The surface covered by this binder was a patch of loops and adjoining helices, where aromatic side chains and exposed backbone lay among positively charged residues. It belonged to a Nocardioides protein containing a methylated-DNA-[protein]-cysteine S-methyltransferase DNA binding domain.

Target sequence: MPTDTVPNLARQAEQILVAIARESVDPITYGELAERLTPEGQRAVPARQIGKVIVEMRDRRGTWSWTPFLTAWVVNADTGEPGEGYFVNGVGDAAAVRAKTHERLVGGIYEA

Starting minibinder, 81 residues long: SEELEKLIKEMTRKVKADVKKNMAKGRVKGLTKDEALMKYAINYIRLERGPSKEIVKKLEEAAESSKTFDEFLEKARKILQ

Backbone model:
């Protein structure tokens, strides 16, 4: 397990999500994030682990003051909405957060 | 200061509506109304103004030291001035 610690996965998730946020306002699912975090030929990162990775990224490992807004890009496949931790943390309406964050990344206001 | 008061007014309206909606949907369990309002307000400011990490930390400290949303707003005015 030398490369799959929650802190390491949180850094990778941040890089994945900022790249997605720069390209599109469209979210990905928890499963898609898990796939992108999973090295080729290895077992998928469990869905339970993805929740911990999102929390670690949002609360502890964020590179930027706007890192928590990247959590708007990760949604449940069945609802299209972020998990309950998103709303408890008060991030905001997810589509609106994605739109504004994307605009600022493209416009250079948010530097990554 | 007139621009700051406009921001506070618009923020207050928006976060009260969002907290009401999300509390009705059961999305903010474990938080009092005042706690939810303060969390939502900080993120509103972060999204609308893009403040530095230092300013965000000061806002978070103000929320932690406040019992009510109004108490938080008084501290936030000083921080954002």
């Amino acid at each position: 397990m030398p490369t799959d610690t929650v802190p390491n996965l949180a850094r990778q998730a941040e890089q994945i999500l900022v790249a997605i946020a720069r390209e599109s306002v469209d979210p990905i699912t928890y499963g898609e994030l898990a796939e992108r975090l999973t090295p080729e030929g290895q077992r998928a990162v469990p869905a339970r682990q993805i929740g911990k990775v999102i929390v670690e990224m949002r609360d502890r490992r964020g590179t930027w003051s706007w890192t928590p807004f990247l959590t708007a890009w990760v949604v449940n496949a069945d609802t299209g909405e972020p998990g309950e931790g998103y709303f408890v943390n008060g991030v905001g309406d997810a589509a609106a957060v994605r739109a504004k964050t994307h605009e600022r990344l493209v416009g250079g206001i948010y530097e990554a | 200061s007139e621009e700051l008061e406009k921001l506070i007014k618009e923020m207050t309206r928006k976060v009260k509506a969002d907290v009401k909606k999300n509390m009705a949907k059961g999305r903010v369990k474990g938080l009092t109304k005042d706690e939810a309002l303060m969390k939502y307000a900080i993120n509103y400011i972060r999204l609308e103004r893009g403040p530095s990490k230092e300013i965000v930390k000061k806002l978070e400290e103000a929320a932690e030291s406040s019992k009510t949303f109004d108490e938080f707003l008084e501290k936030a005015r000083k921080i954002l001035q």

All structures and outcomes here were predicted by computer, and none was checked in an experiment. Each candidate carried a few swaps in the binder and was compared with the parent sequence, the best design up to that point.

The first candidate changed asparagine 43 to leucine and arginine 46 to phenylalanine, both in helix 2. The asparagine had hydrogen-bonded to the target's backbone at Asn89 and Gly90, and the arginine at Ser65. Predicted binding was far weaker, and the binder could not be placed reliably. Neither new side chain can form those hydrogen bonds, which may explain the loss.

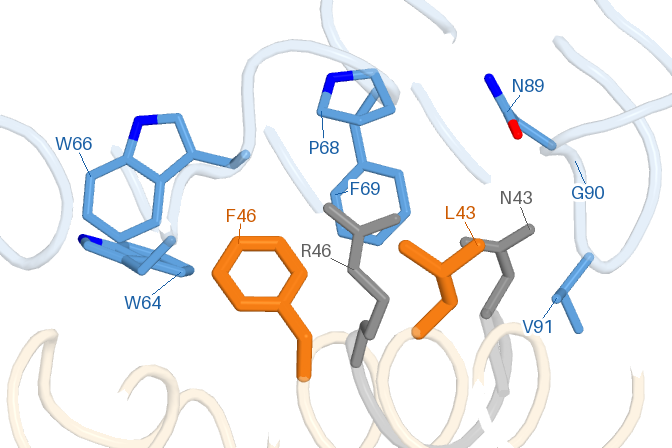
Leu43 and Phe46 near the target's Phe69, Asn89 and Gly90, with old side chains gray, new ones orange and target residues blue. Dashes in these pictures mark polar contacts in a single prediction; some don't hold up in repeat predictions, and the text doesn't count them.

Next came asparagine 43 to proline, arginine 46 to threonine and leucine 47 to aspartate. Beside the two hydrogen-bonding residues, the leucine had rested against the target's Phe69, Val97 and Lys100. The calculation strongly disfavored this candidate and found no convincing arrangement. A proline within the helix and a charge against a greasy patch were both plausible causes.

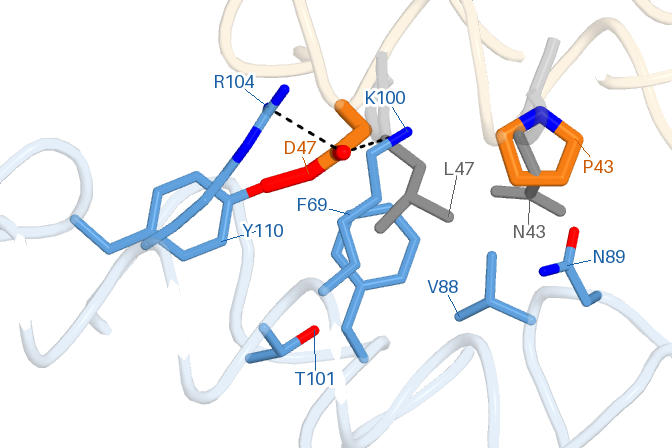
Pro43 and Asp47 with the target's Phe69, Asn89 and Lys100.

Tyrosine 40 to valine was paired with asparagine 43 to tryptophan. Both original helix 2 residues had bonded to the backbone of one target loop, the tyrosine at Phe87. The modelled interface deteriorated sharply. The tryptophan lay against the target's Pro68, Phe69 and Val91, the valine only grazed Val91, and the binder shifted. New bonds elsewhere apparently could not compensate for the lost grip on the loop.

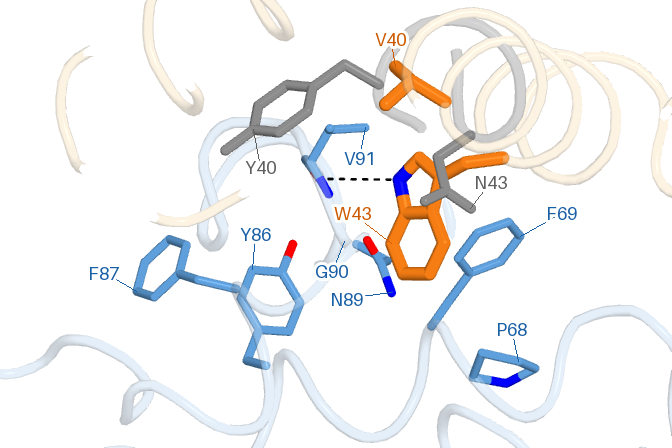
Val40 and Trp43 with the target's Pro68, Phe69, Phe87 and Val91.

Another candidate changed arginine 46 to isoleucine and leucine 47 to proline. Both old side chains had touched the target's Phe69, and the leucine's backbone had bonded to Arg104. This pair was predicted to bind better and entered the parent sequence. The isoleucine nestled against the target's Ser65, Trp66 and Phe69, while the proline kept the Phe69 contact and the Arg104 bond. Compact nonpolar residues may have suited this aromatic patch, though neither swap could be credited alone.

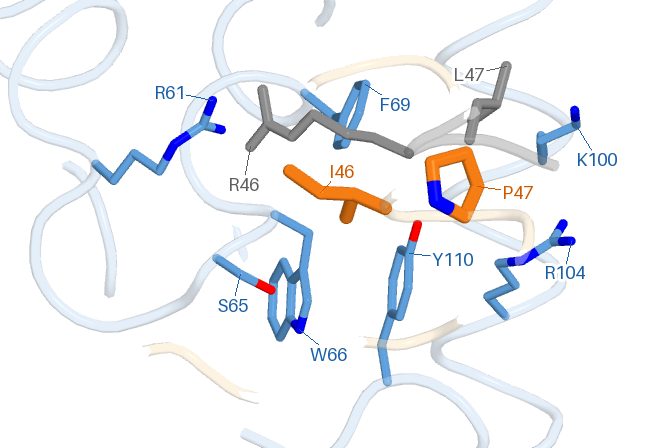
Ile46 and Pro47 with the target's Ser65, Trp66, Phe69 and Arg104.

On that background came valine 28 to tryptophan and asparagine 43 to glutamine. The valine, in a loop, had brushed the target's Val88; the asparagine now bonded to Arg61 and the Asn89 backbone while touching Phe69 and Val91. The swaps were predicted to impair binding severely, leaving no dependable placement. Either the bulky ring or the longer amide could have spoiled the fit.

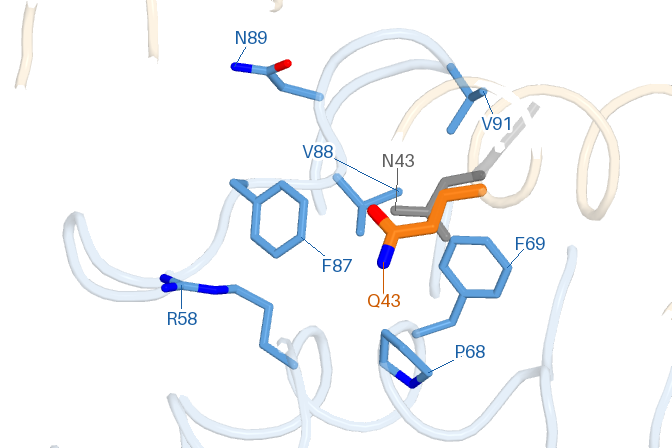
Gln43 with the target's Phe69, Asn89 and Val91.

Leucine 31 to tyrosine, in the loop, accompanied valine 56 to threonine and glutamate 60 to threonine in helix 3. The leucine had scarcely reached the target's Val88, the valine had touched Arg61 and Ser65, and the glutamate had formed a salt bridge with Arg61. Predicted binding was much weaker, with no trustworthy model of the complex. Losing the charge pair was one likely contributor.

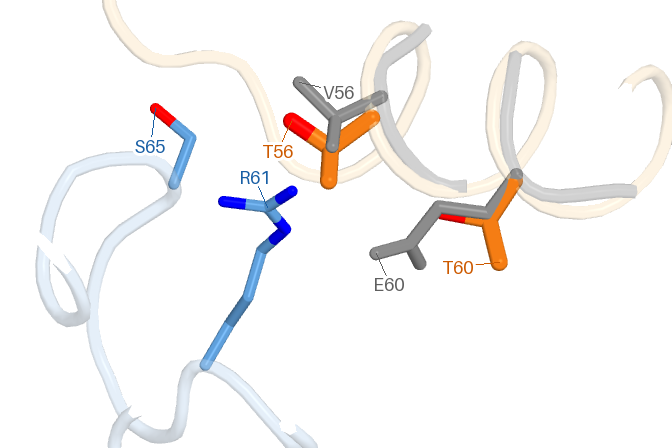
Thr56 and Thr60, overlaid on the parent's pose, with the target's Arg61 and Ser65.

The next swaps were glutamate 48 to lysine and lysine 53 to valine. The glutamate had made marginal contact with the target's Lys100, and the helix 3 lysine had bonded to the Gly62 backbone. The candidate was heavily disfavored, and its position on the target was uncertain. Repulsion from Lys100 and the missing hydrogen bond could each have mattered.

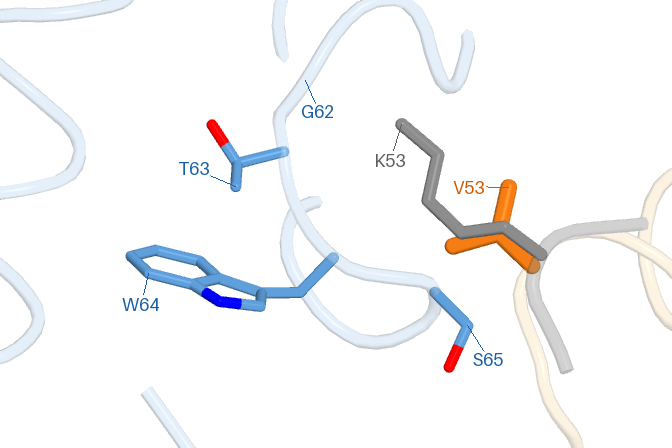
Val53 with the target's Gly62, Thr63, Trp64 and Ser65.

Valine 28 to alanine and proline 51 to alanine were combined with lysine 53 to arginine. The two loop residues had lightly touched the target's Val88 and Ser65, respectively, while the lysine bonded to Gly62. This candidate was predicted to bind far worse. Yet the arginine kept that bond and added contacts with Trp64 and Ser65, and the binder's Ala51 gained a backbone bond to Ser65. The contacts did not explain the result.

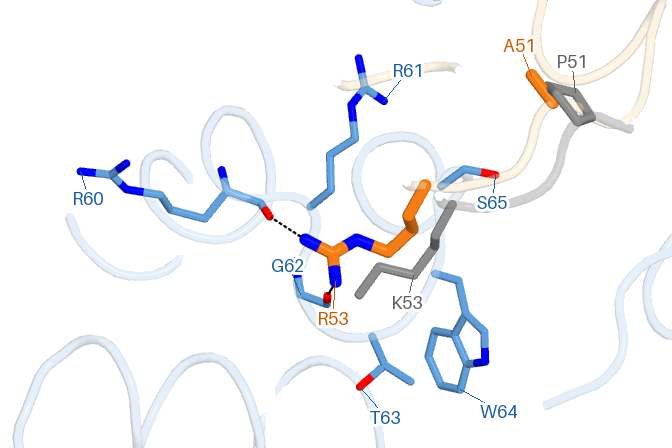
Ala51 and Arg53 with the target's Gly62, Trp64 and Ser65.

Lysine 53 to arginine appeared again, now with proline 47 to isoleucine. The lysine had engaged the target's Gly62, and the proline Phe69 and Arg104. The modelled interface deteriorated greatly. The isoleucine preserved both contacts and reached Lys100, while the arginine bonded to the Thr63 backbone, so no cause was obvious. Arginine was common to both setbacks but was never tested alone.

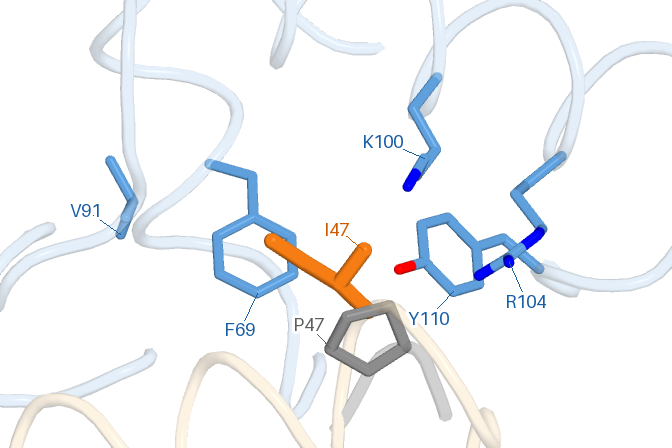
Ile47 with the target's Phe69, Lys100 and Arg104.

Arginine 27 to glutamate came with glutamate 60 to leucine. The loop arginine had leaned on the target's Phe87, and the glutamate had paired with Arg61. Predicted binding fell steeply, and no reliable complex emerged. Removing that salt bridge was again a suspect, as was reversing the loop residue's charge.

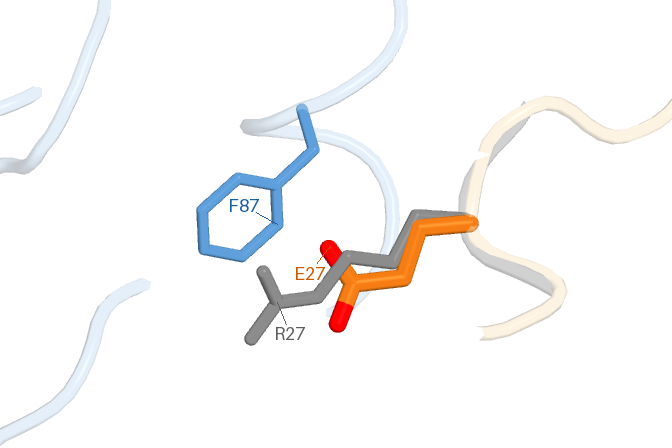
Glu27, overlaid on the parent's pose, with the target's Phe87.

A further candidate combined lysine 39 to leucine and isoleucine 42 to leucine, both in helix 2, with glutamate 60 to valine. The lysine had lain against the target's Asn89, and the isoleucine had skimmed Arg61, the glutamate's partner. It was predicted to bind much worse and had no well-defined placement. All three candidates lacking the acid at position 60 had now fared badly, although each carried other swaps.

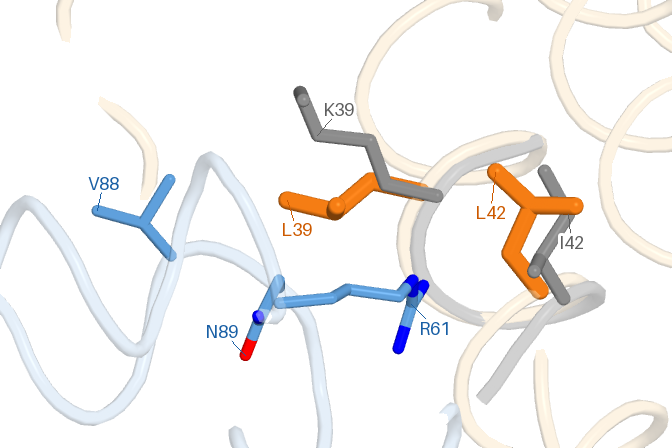
Leu39 and Leu42, overlaid on the parent's pose, with the target's Arg61, Val88 and Asn89.

Asparagine 43 to histidine was tried with glutamate 48 to tryptophan. The asparagine had linked the target's Arg61 and Asn89, while the glutamate sat at the edge of Lys100. The calculation disfavored the pair by a wide margin. The histidine bonded to the target's Arg60 and the Asn89 backbone, whereas the tryptophan hardly met Arg104. Trading an acid for a largely unused ring near positive charges may have been costly, but the histidine could not be cleared.

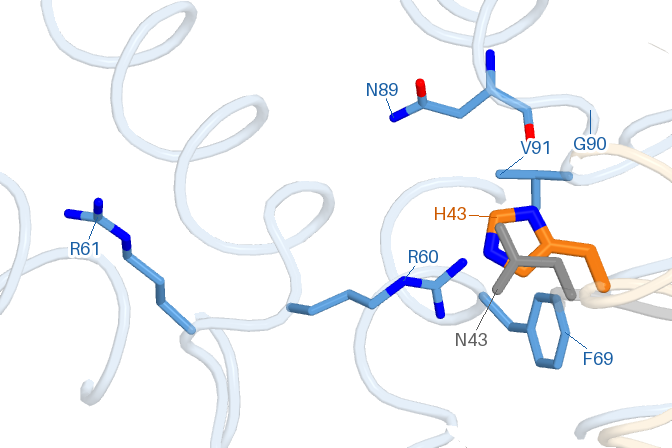
His43 with the target's Arg60, Phe69, Asn89 and Val91.

Then came leucine 7 to phenylalanine, lysine 25 to arginine and tyrosine 40 to phenylalanine. The first two, in helix 1, had no persistent target contact; the tyrosine had bonded to the target's Phe87 backbone and touched Asn89 and Gly90. The modelled interface improved, and all three swaps were kept. The binder's Phe40 only brushed Gly90 and the helix 1 pair still made no steady contact, but its Arg27 and Lys29 gained backbone bonds to the target's Asn89. Removing the hydroxyl may have let the two loops settle together, though that swap was not isolated.

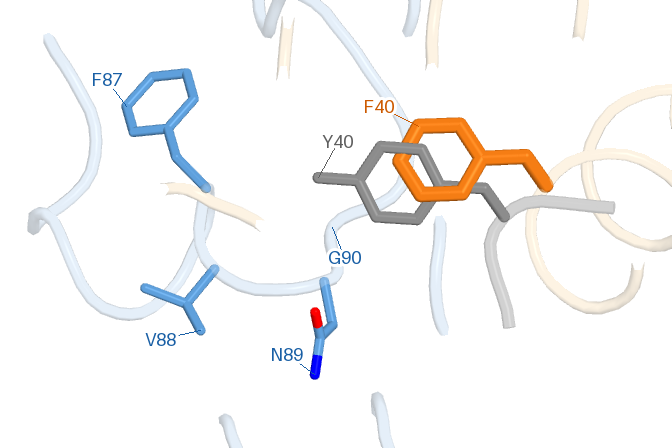
Phe40 with the target's Phe87, Val88, Asn89 and Gly90.

The following candidate changed valine 28 to leucine, isoleucine 46 to alanine and glutamate 48 to methionine. In the updated parent sequence, the valine grazed the target's Asn89, the isoleucine touched Trp66, Phe69 and Tyr110, and the glutamate formed a salt bridge with Lys100. Predicted binding was far weaker, without a credible docked structure. Shrinking the nonpolar anchor and removing the charge were both reasonable explanations.

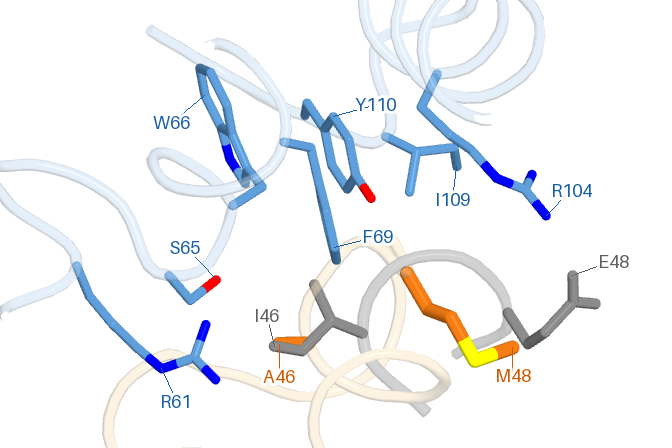
Ala46 and Met48, overlaid on the parent's pose, with the target's Trp66, Phe69, Arg104 and Tyr110.

Leucine 31 to lysine was joined by glutamate 60 to aspartate. The leucine had rested on the target's Asn89, and the glutamate had paired with Arg61. These swaps were predicted to impair binding, though less drastically. The aspartate kept the salt bridge and the lysine bonded to Asn89, but the binder's Arg27 and Lys29 lost their backbone bonds to that residue. Disturbing the loop pairing probably outweighed the gains.

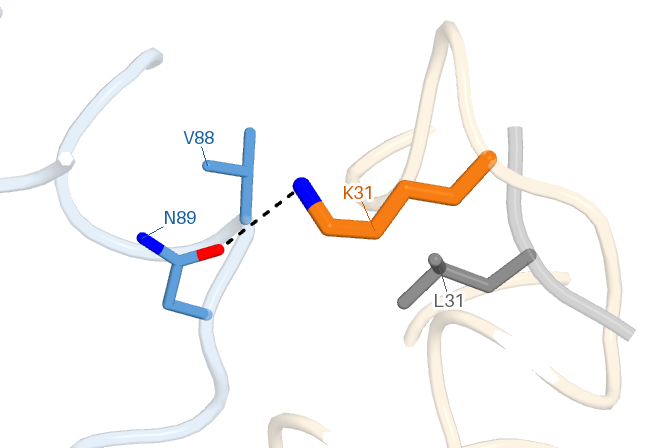
Lys31 with the target's Val88 and Asn89.

Another pairing was lysine 6 to glutamate and glycine 50 to valine. The helix 1 lysine had no lasting target contact, and the glycine, in the loop after helix 2, only just reached the target's Ile109. Predicted binding was stronger, and both swaps passed into the parent sequence. The valine sat against the target's Ile109 and Tyr110, while the glutamate made no steady contact. Added nonpolar packing seemed the likelier cause, although a charge effect remained possible.

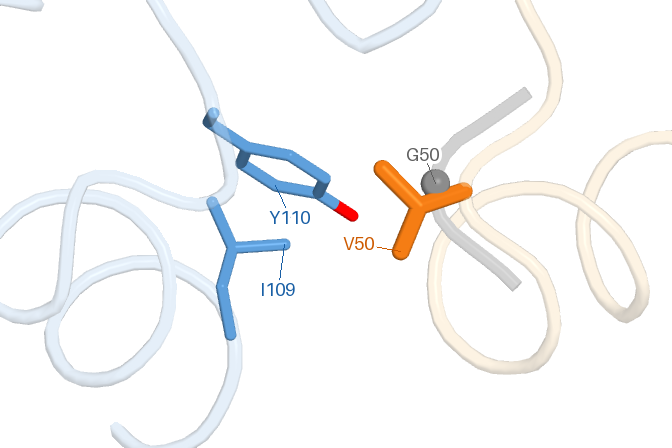
Val50 with the target's Ile109 and Tyr110.

Isoleucine 46 to arginine and proline 47 to leucine restored two starting residues. The isoleucine had covered the target's Ser65, Trp66 and Phe69, and the proline had touched Phe69 and Lys100. This candidate was predicted to bind far worse. The arginine regained its Ser65 bond but lay near the target's Arg60; the binder shifted, and its loop lost the backbone bonds to Asn89. Repulsion between like charges offered one explanation, consistent with the earlier gain from the opposite swaps.

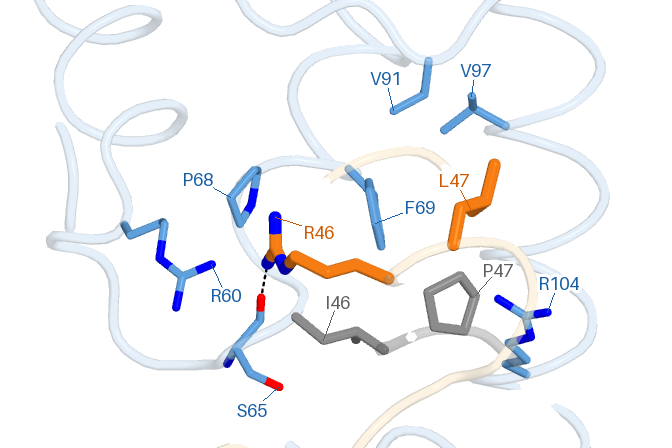
Arg46 and Leu47 with the target's Arg60, Ser65, Phe69 and Arg104.

The best design overall was therefore the one that acquired Glu6 and Val50, on top of Phe7, Arg25, Phe40, Ile46 and Pro47. It was predicted to bind far better than the starting design, with a confidently modelled interface.

Final sequence: SEELEEFIKEMTRKVKADVKKNMARGRVKGLTKDEALMKFAINYIIPERVPSKEIVKKLEEAAESSKTFDEFLEKARKILQ

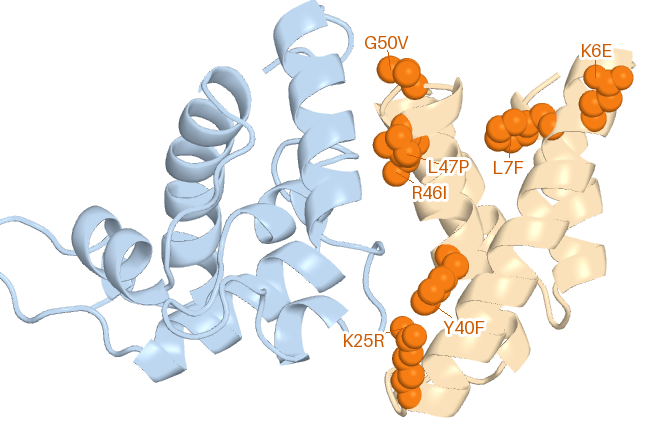
The whole final complex, with the target pale blue, the binder pale orange and side chains that differ from the start as orange spheres.

For this target, the predictions favored a compact nonpolar center: the binder's Ile46 and Pro47 against the target's Trp66 and Phe69 patch, extended by Val50 against Ile109 and Tyr110. Beside it they favored a small amide at binder position 43, where asparagine bonded to the target's Arg61 and every candidate with a replacement did much worse. Acids at binder positions 48 and 60 matched the target's Lys100 and Arg61, and a lysine at 53 reached exposed backbone. The binder's Arg27 and Lys29 held the target's Asn89 through their backbones, with Leu31, Lys39 and Phe40 gathered around it, while the Arg27 side chain paired with the target's Glu84.

The predictions argued against putting positive charge at binder positions 46 or 48, removing either acid, enlarging position 43, replacing Lys53 or disturbing the loop pairing. Because swaps always came in groups, these preferences were inferences, with the firmest support for Ile46 and Pro47 as a pair, which had been tested in both directions.